# Fitting an antibody to an acidic, helical surface

How does an antibody grip a surface where carboxylates lie among nonpolar side chains? Covering the nonpolar groups is generally favorable, but a carboxylate that loses its water needs a new partner. A largely helical site on a HEPN domain-containing protein from Bacillus poses this problem. All structures and binding outcomes here are computed predictions, not experimental measurements.

Target sequence: MKNFSEANLWFEIADSDLRASNHLLSLIPIPFAIICYHCQQCAEKYLKGYLTLKGTHPPKTHNLLLLAKECAEFNMEFNDLIDDCAELNSYAIEVRYPYFEELNKTDVSQAIKSAGNIKSFVLETIK

Starting antibody Fv: VH: QVQLVQSGAEVKKPGSSVKVSCKASGGDFSYSQIHWVRQAPGQGLEWIGRISIRRSTINYNQKFKGRATITADKSTSTAYMELSSLRSEDTAVYYCARLERGFVLTFDYWGQGTLVTVSS VL: QIQLTQSPSSLSASVGDRVTITCSASSSRGLFYWYQQKPGKAPKAWIYYDSNLQSGVPSRFSGSGSGTDYTLTISSLQPEDFATYYCQQYLSGIYTFGGGTKVEIK

Predicted complex (target, then binder):
């Protein structure tokens, strides 16, 4: 179906972000901010992909909480993602600037986990 | 409309425990979070912890970890907060507060408060 | 872990004054909120996501800030604005309140 094809384009790009995040863990020094940014991008694209599947045009935003709220209009189980969305939300823009707070391995581990949770949730929801 | 009704005031001795209830009506309890916030007389707000009902995920303020226990009963739409090893410093009004589903992370709905007095 | 330093702890002001309340956090990654509380009452959600007014909040209120430093401003103080204001941060499932700022009539 056309909506499913368009949603899968979002999911494929999102998966590339998550794969990049995992591979970047092998760099020395570990680029914590870059990894967290791609975790946020993975989550954003999965949520936009879900909205596309539902036949809506996803808003032009990096705000994961706004995207999840719109997804919840179709399936209120998206409320389960609020904490994961909030965890990643600051990594959209601010993390790319030189005055963003210093990140560590725990932050990255949590970011990868949250991105994975959002991915798995969206994929389970659309089965 | 969302309502939170808490159990009545309690007077407790030091070293004992108190369990405050918060019965929710309106909205969808399963998709909400119930938070516990206290306020000692003349003092500020202090977050104790929360439970995400559907996920059964519980988070505590580190200050209360080991003393506070937050639970919920989906069948009665009721959340509970138990505080053990009570001290006079635990004298406060205890509020429950609720996040509405699909909305921002704010405490939009508050119970009436439960005064817990700890004295010998 | 998160610590919020809210200042001042109290202030006295006249109707019509511009009032500024500040909140500083130990982490820049959290989401920021403001609450208003009047004596004997539960707090009310006032500002969410740093700068967005809750429904029914007068436009004389504004929130701003980024990173670790946030402000609540009342452009022209009104009699109904005398209350205690709390900042609050959410990060990783943990909610932290500032110490509060009591706004009193001069």
């Amino acid at each position: 179906m056309k909506n499913f094809s368009e949603a899968n384009l979002w999911f494929e790009i999102a998966d590339s972000d998550l794969r990049a995040s995992n591979h970047l863990l092998s760099l020395i020094p570990i680029p914590f901010a870059i990894i967290c940014y791609h975790c946020q991008q993975c989550a954003e694209k999965y949520l936009k992909g879900y909205l596309t599947l539902k036949g809506t045009h996803p808003p032009k935003t990096h705000n994961l909480l706004l995207l999840a709220k719109e997804c919840a209009e179709f399936n209120m189980e998206f409320n389960d993602l609020i904490d994961d969305c909030a965890e990643l939300n600051s990594y959209a823009i601010e993390v790319r600037y030189p005055y963003f707070e210093e990140l560590n391995k725990t932050d990255v581990s949590q970011a990868i986990k949250s991105a994975g949770n959002i991915k798995s949730f969206v994929l389970e929801t659309i089965k | 409309q969302v309502q939170l009704v808490q159990s009545g005031a309690e007077v407790k001795k030091p070293g004992s425990s108190v369990k405050v209830s918060c019965k929710a009506s309106g909205g969808d309890f399963s998709y909400s979070q119930i938070h516990w916030v206290r306020q000692a007389p003349g003092q500020g707000l202090e977050w104790i912890g929360r439970i995400s009902i559907r996920r059964s995920t519980i988070n505590y303020n580190q200050k209360f970890k080991g003393r506070a226990t937050i639970t919920a009963d989906k069948s009665t739409s009721t959340a509970y907060m138990e505080l053990s090893s009570l001290r006079s410093e635990d004298t406060a009004v205890y509020y429950c507060a609720r996040l509405e589903r699909g909305f921002v992370l704010t405490f939009d709905y508050w119970g009436q408060g439960t005064l817990v007095t700890v004295s010998s | 872990q998160i610590q919020l330093t809210q200042s001042p702890s109290s202030l006295s002001a006249s109707v019509g004054d511009r009032v500024t309340i500040t909140c500083s956090a130990s982490s820049s990654r959290g989401l920021f909120y403001w609450y208003q509380q009047k004596p004997g009452k539960a707090p009310k959600a006032w500002i969410y996501y740093d700068s967005n007014l809750q429904s029914g909040v007068p436009s004389r209120f504004s929130g701003s800030g980024s990173g670790t430093d946030y402000t609540l401003t009342i452009s022209s103080l009104q009699p109904e604005d005398f209350a205690t204001y709390y900042c609050q941060q959410y990060l990783s499932g943990i909610y932290t309140f500032g110490g509060g700022t009591k706004v009193e009539i001069k």

The prefixes H: and L: mark the binder's heavy and light chains, and residues without a prefix belong to the target. Numbering runs sequentially along each chain. Every trial is compared with the baseline, the best design so far.

## Trial 1: H:F103M + L:R29S

H:Phe103, in CDR-H3, rests against Lys69. L:Arg29, in CDR-L1, lies against Tyr91, Phe100 and Leu103, hydrogen-bonds to Tyr91, and forms salt bridges with Glu101 and Asp107. If you make both mutations, predicted binding goes down sharply.

No reliable bound structure emerges. Losing either the aromatic ring or the arginine's network could be responsible, and the starting design remains the baseline.

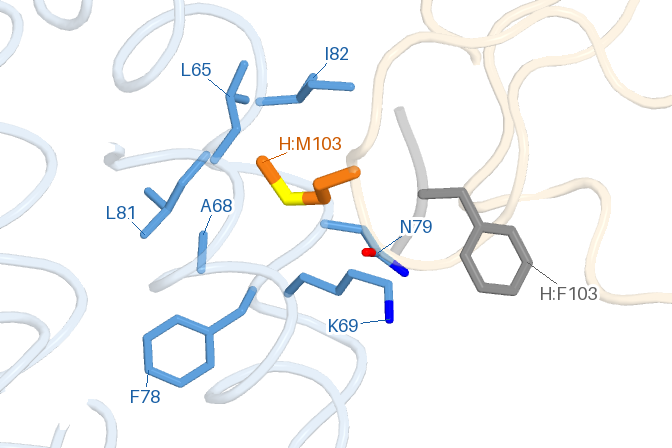
H:F103M near Ala68, Lys69, Phe78 and Ile82, with the old side chain gray, the new one orange and target residues blue. These views use one predicted model apiece and draw its polar contacts as dashes; the description keeps to bonds found in a majority of the models.

## Trial 2: H:G102P + L:Y49R

H:Gly102, in CDR-H3, only grazes Asn79 and Ile82, while L:Tyr49, in CDR-L2, leans on Leu65. Predicted affinity for this pair: improved.

H:Pro102 settles against Asn79 and Ile82, whereas L:Arg49 merely brushes Asn63, Leu65 and Asn89. Proline plausibly helps by adding nonpolar surface and stiffening the loop, though its effect is not isolated. Both mutations enter the baseline.

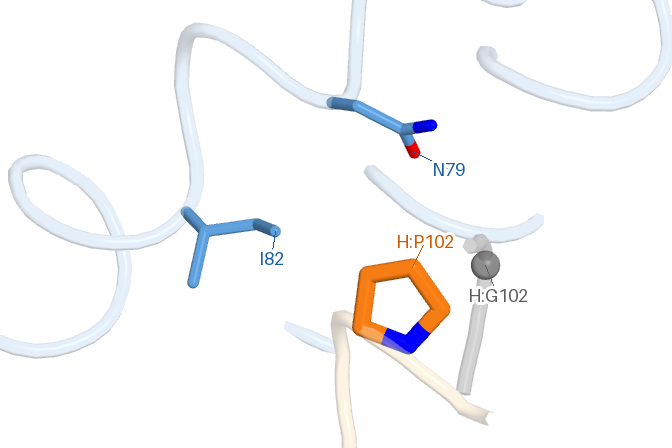
H:G102P beside Asn79 and Ile82, with the old binder laid onto the new pose.

## Trial 3: H:S52K + H:V104Y

Neither H:Ser52, in CDR-H2, nor H:Val104, in CDR-H3, touches the target consistently. With both mutations: a better binder, as modelled.

H:Lys52 forms a salt bridge with Asp83, and H:Tyr104 lies against Lys69. These additions apparently outweigh the packing lost between H:Arg55 and Asp80 and between H:Pro102 and Asn79. Both mutations are carried forward.

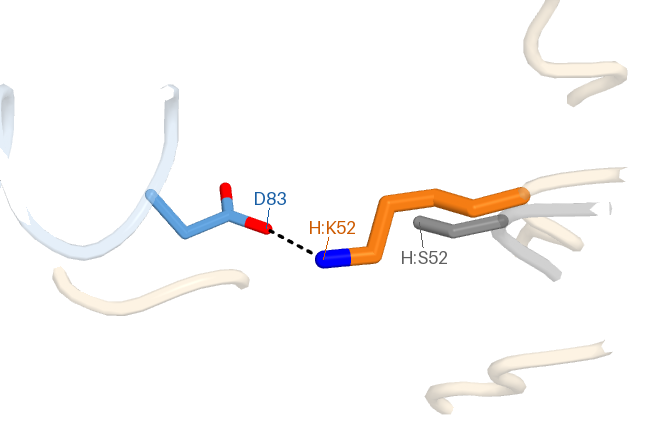
H:S52K beside Asp83.

## Trial 4: H:R55K + L:R49Y

H:Arg55, in CDR-H2, now forms a salt bridge with Asp80, and L:Arg49 skims Asn63, Leu65 and Asn89. Relative to the baseline, predicted binding is about unchanged.

H:Lys55 keeps the bridge, and the restored L:Tyr49 leans on Leu65 again. Either cation seems adequate opposite Asp80, and the result hints that proline drove the gain in trial 2. The baseline stays.

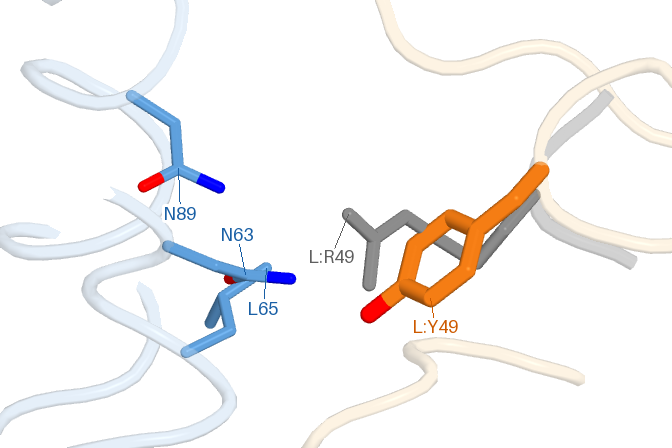
L:R49Y with Asn63, Leu65 and Asn89.

## Trial 5: H:F103D + L:S92L

In the current baseline, H:Phe103 nestles among Ala68, Lys69, Ala72, Phe78, Asn79 and Ile82. L:Ser92, in CDR-L3, hydrogen-bonds to Glu87. The pair is a large loss for predicted binding.

The binder cannot be placed with confidence. Burying aspartate in a mostly nonpolar niche is probably costly, and leucine has no hydroxyl to offer Glu87. Neither mutation is kept.

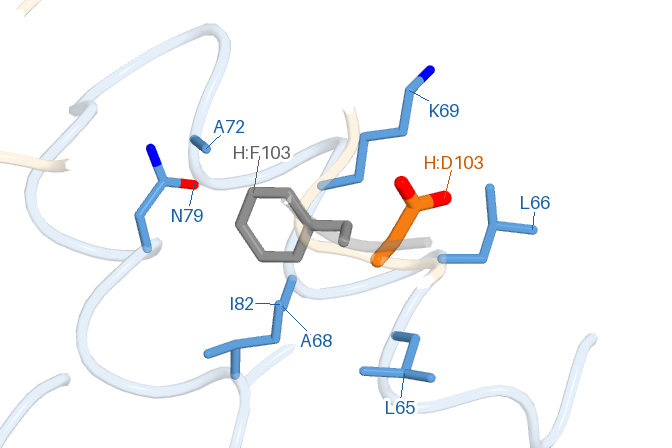
H:F103D with Ala68, Lys69, Ala72 and Ile82.

## Trial 6: H:P102M + L:S92Y

H:Pro102 sits on Ile82, and L:Ser92 hydrogen-bonds to Glu87. Bottom line: poorer predicted binding, so the baseline holds.

H:Met102 touches Asn79 and Ile82, while L:Tyr92 lies against Glu87 and Gln110 and hydrogen-bonds to Asp107. Elsewhere, H:Tyr104 loses its packing with Lys69, as does L:Arg29 with Ser90. The larger side chains may gain their contacts by unsettling their neighbors.

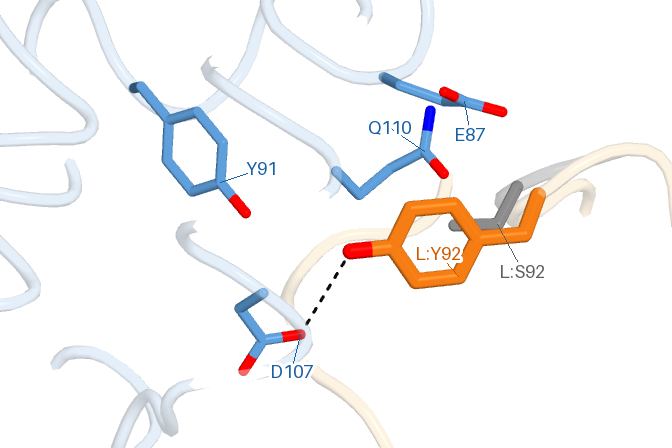
L:S92Y with Glu87, Tyr91, Asp107 and Gln110.

## Trial 7: H:R54H + L:R49Y

H:Arg54, in CDR-H2, lies along Glu77 and forms salt bridges with it and Asp80. L:Arg49 makes only glancing contacts around Leu65. If you make these mutations, predicted binding stays roughly put, and the baseline is retained.

H:His54 still touches Glu77 and hydrogen-bonds to Asp80, L:Tyr49 meets Leu65, and H:Asp28 picks up Met76. Either those salt bridges contribute little or the new contacts compensate.

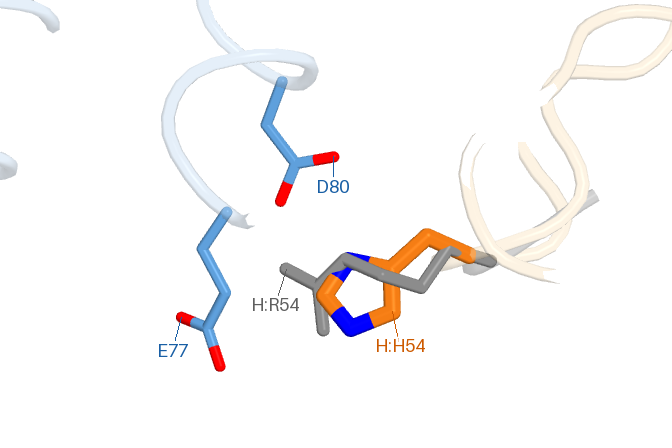
H:R54H beside Glu77 and Asp80.

## Trial 8: H:K52N + H:L105Q

H:Lys52 pairs with Asp83, and H:Leu105, in CDR-H3, rests on Ile82. Predicted affinity for this pair: severely compromised.

H:Asn52 finds no lasting partner, while H:Gln105 still touches Ile82. The likely costs are the missing salt bridge and a polar amide set against a hydrocarbon, in unknown proportions. Both mutations are dropped.

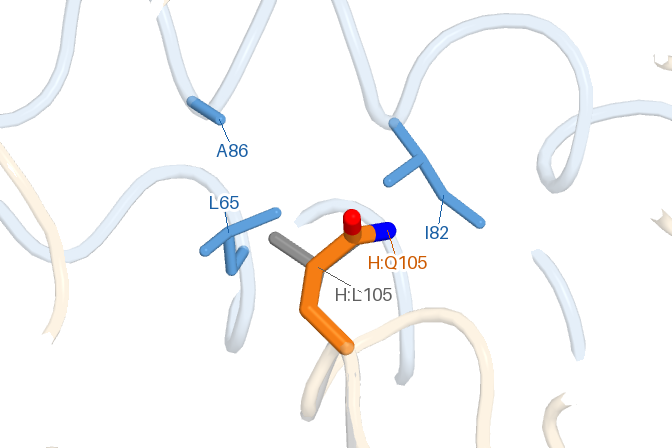
H:L105Q with Leu65, Ile82 and Ala86.

## Trial 9: H:R54H + H:F103I

H:Arg54 bridges Glu77 and Asp80, and H:Phe103 occupies its niche between Lys69 and Ile82. With both mutations: a far worse predicted binder, which is set aside.

H:His54 now only rests against Asp80. H:Ile103 touches Leu65 and Lys69 but misses the rest of the niche. Elsewhere, H:Asp28 gains Met76, H:Lys52 hydrogen-bonds to the Asp80 backbone, and L:Arg29 loses Ser90. Because H:R54H is tolerated in trial 7, albeit with another partner, suspicion falls on the missing phenyl ring.

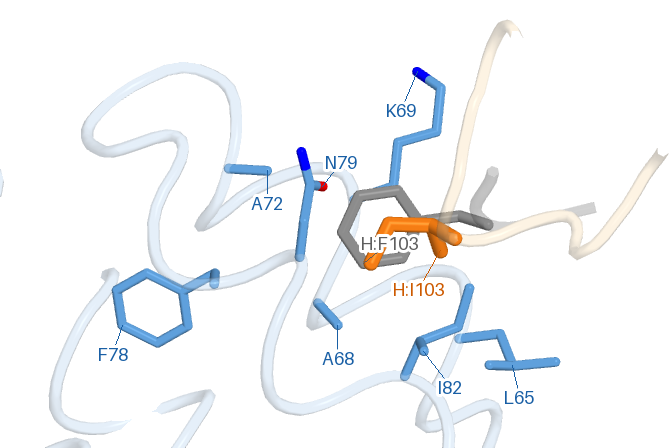
H:F103I with Leu65, Lys69, Phe78 and Ile82.

## Trial 10: H:Y104L + L:S27M

H:Tyr104 lies against Lys69, and L:Ser27, in CDR-L1, hydrogen-bonds to Glu101. Relative to the baseline, computed binding deteriorates.

H:Leu104 makes no consistent contact, L:Met27 only grazes Glu101, and L:Arg29 slips off Ser90. Leucine probably lacks tyrosine's reach, and methionine cannot replace a hydroxyl donor. The baseline stands.

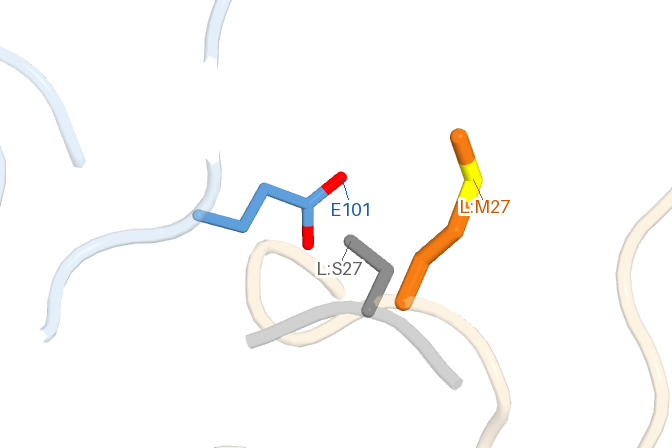
L:S27M beside Glu101.

## Trial 11: H:P102V + H:Y104L

H:Pro102 contacts Ile82, and H:Tyr104 contacts Lys69. Replacing both is a loss for predicted binding, and neither mutation is kept.

H:Val102 scarcely reaches Asn79 and Ile82, and H:Leu104 again lacks a steady partner. L:Arg29 gains a salt bridge with Glu87 but loses Ser90. Looser CDR-H3 packing is the likely cause, and the shared result with trial 10 points toward H:Y104L without isolating it.

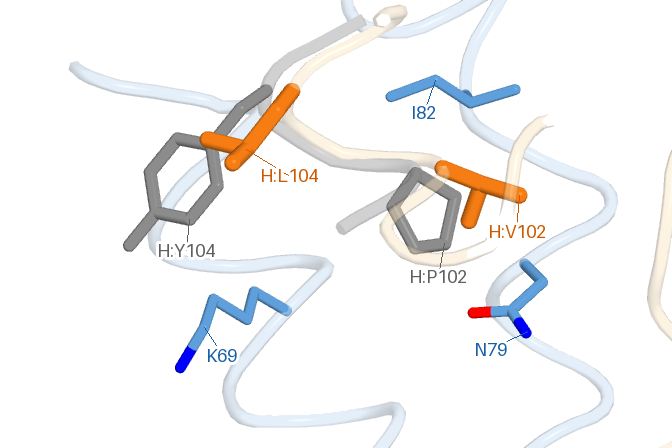
H:P102V + H:Y104L with Lys69, Asn79 and Ile82.

## Trial 12: H:F103L + L:S28R

H:Phe103 sits in its niche, while L:Ser28, in CDR-L1, hydrogen-bonds to Glu101 through both backbone and side chain. Bottom line: much poorer predicted binding.

With no dependable pose, contacts cannot explain the result. Leucine may be a poor substitute for a flat ring, or arginine may crowd the loop despite its complementary charge. The baseline is unchanged.

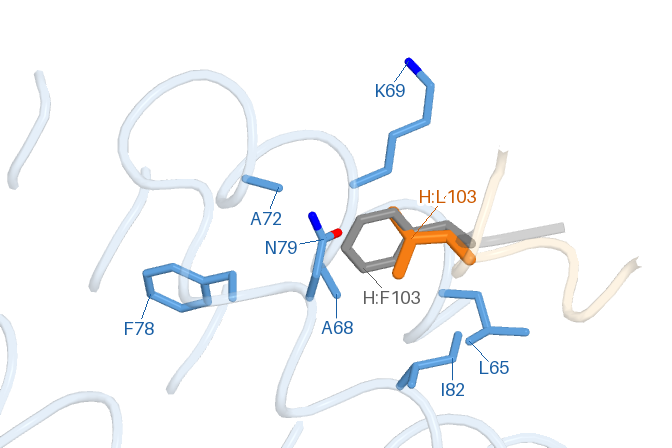
H:F103L with Ala68, Lys69, Phe78 and Ile82.

## Trial 13: L:S27D + L:S92T

L:Ser27 and L:Ser92 hydrogen-bond to Glu101 and Glu87, respectively. If you make both mutations, modelled binding falls steeply.

L:Asp27 presses a negative charge against Glu101, and L:Arg29 loses its salbridge partner at that same glutamate. L:Thr92 hardly reaches Glu87 despite retaining a hydroxyl. Charge repulsion probably compounds the loss of hydrogen bonds, and the pair is discarded.

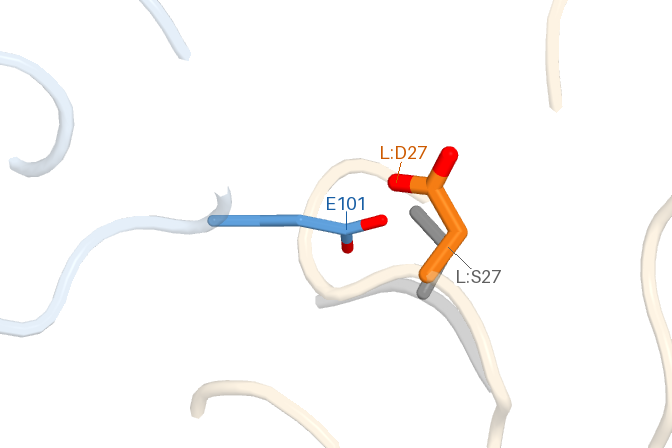
L:S27D beside Glu101.

## Trial 14: H:F103V + L:S27Y

H:Phe103 spans the niche from Ala68 to Ile82, and L:Ser27 hydrogen-bonds to Glu101. This pair is a large loss for predicted binding and is not kept.

The bound arrangement is uncertain. Valine may be too short for the niche, and tyrosine too bulky to stand in for serine.

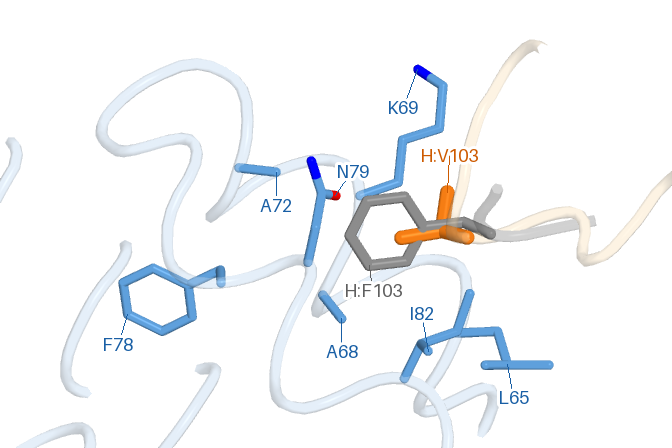
H:F103V with Lys69, Ala72, Phe78 and Ile82.

## The resulting design

The best design comes from trial 3 and carries H:S52K + H:G102P + H:V104Y + L:Y49R. It is predicted to bind far better than the start, with a confidently modelled interface.

Final sequence: VH: QVQLVQSGAEVKKPGSSVKVSCKASGGDFSYSQIHWVRQAPGQGLEWIGRIKIRRSTINYNQKFKGRATITADKSTSTAYMELSSLRSEDTAVYYCARLERPFYLTFDYWGQGTLVTVSS VL: QIQLTQSPSSLSASVGDRVTITCSASSSRGLFYWYQQKPGKAPKAWIYRDSNLQSGVPSRFSGSGSGTDYTLTISSLQPEDFATYYCQQYLSGIYTFGGGTKVEIK

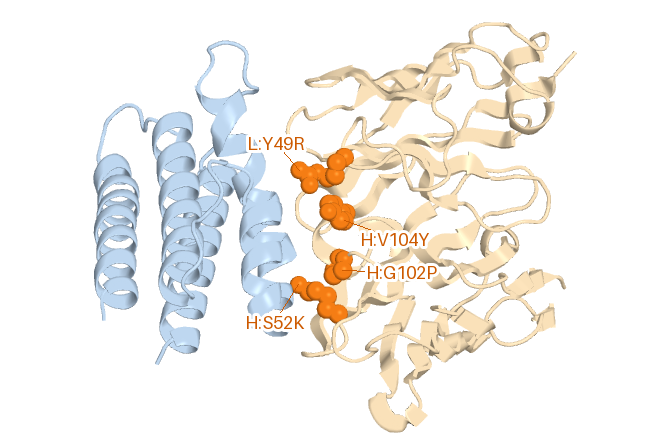
The whole final complex, with the target pale blue, the binder pale orange and side chains that differ from the start as orange spheres.

## What this target wants from a binder

The predictions favor close packing by CDR-H3: H:Phe103 in the niche, H:Pro102 and nonpolar H:Leu105 on Ile82, and aromatic H:Tyr104 on Lys69. Every design lacking that phenylalanine fares far worse, although each also carries a second mutation.

Around this core, they favor cations and hydrogen-bond donors facing the carboxylates. H:Arg50, H:Lys52 and L:Tyr90 meet Asp83, while H:Arg54 and H:Arg55 cover Glu77 and Asp80. The small L:Ser27 and L:Ser28 hold Glu101, L:Ser92 holds Glu87, and L:Arg29 combines salt bridges with packing. There appears to be latitude for histidine at H:54, lysine at H:55 and tyrosine at L:49.

The predictions argue against trading the CDR-H3 aromatics for aliphatic side chains, placing polar groups against Ile82, enlarging the hydrogen-bonding serines, or setting an acid beside Glu101.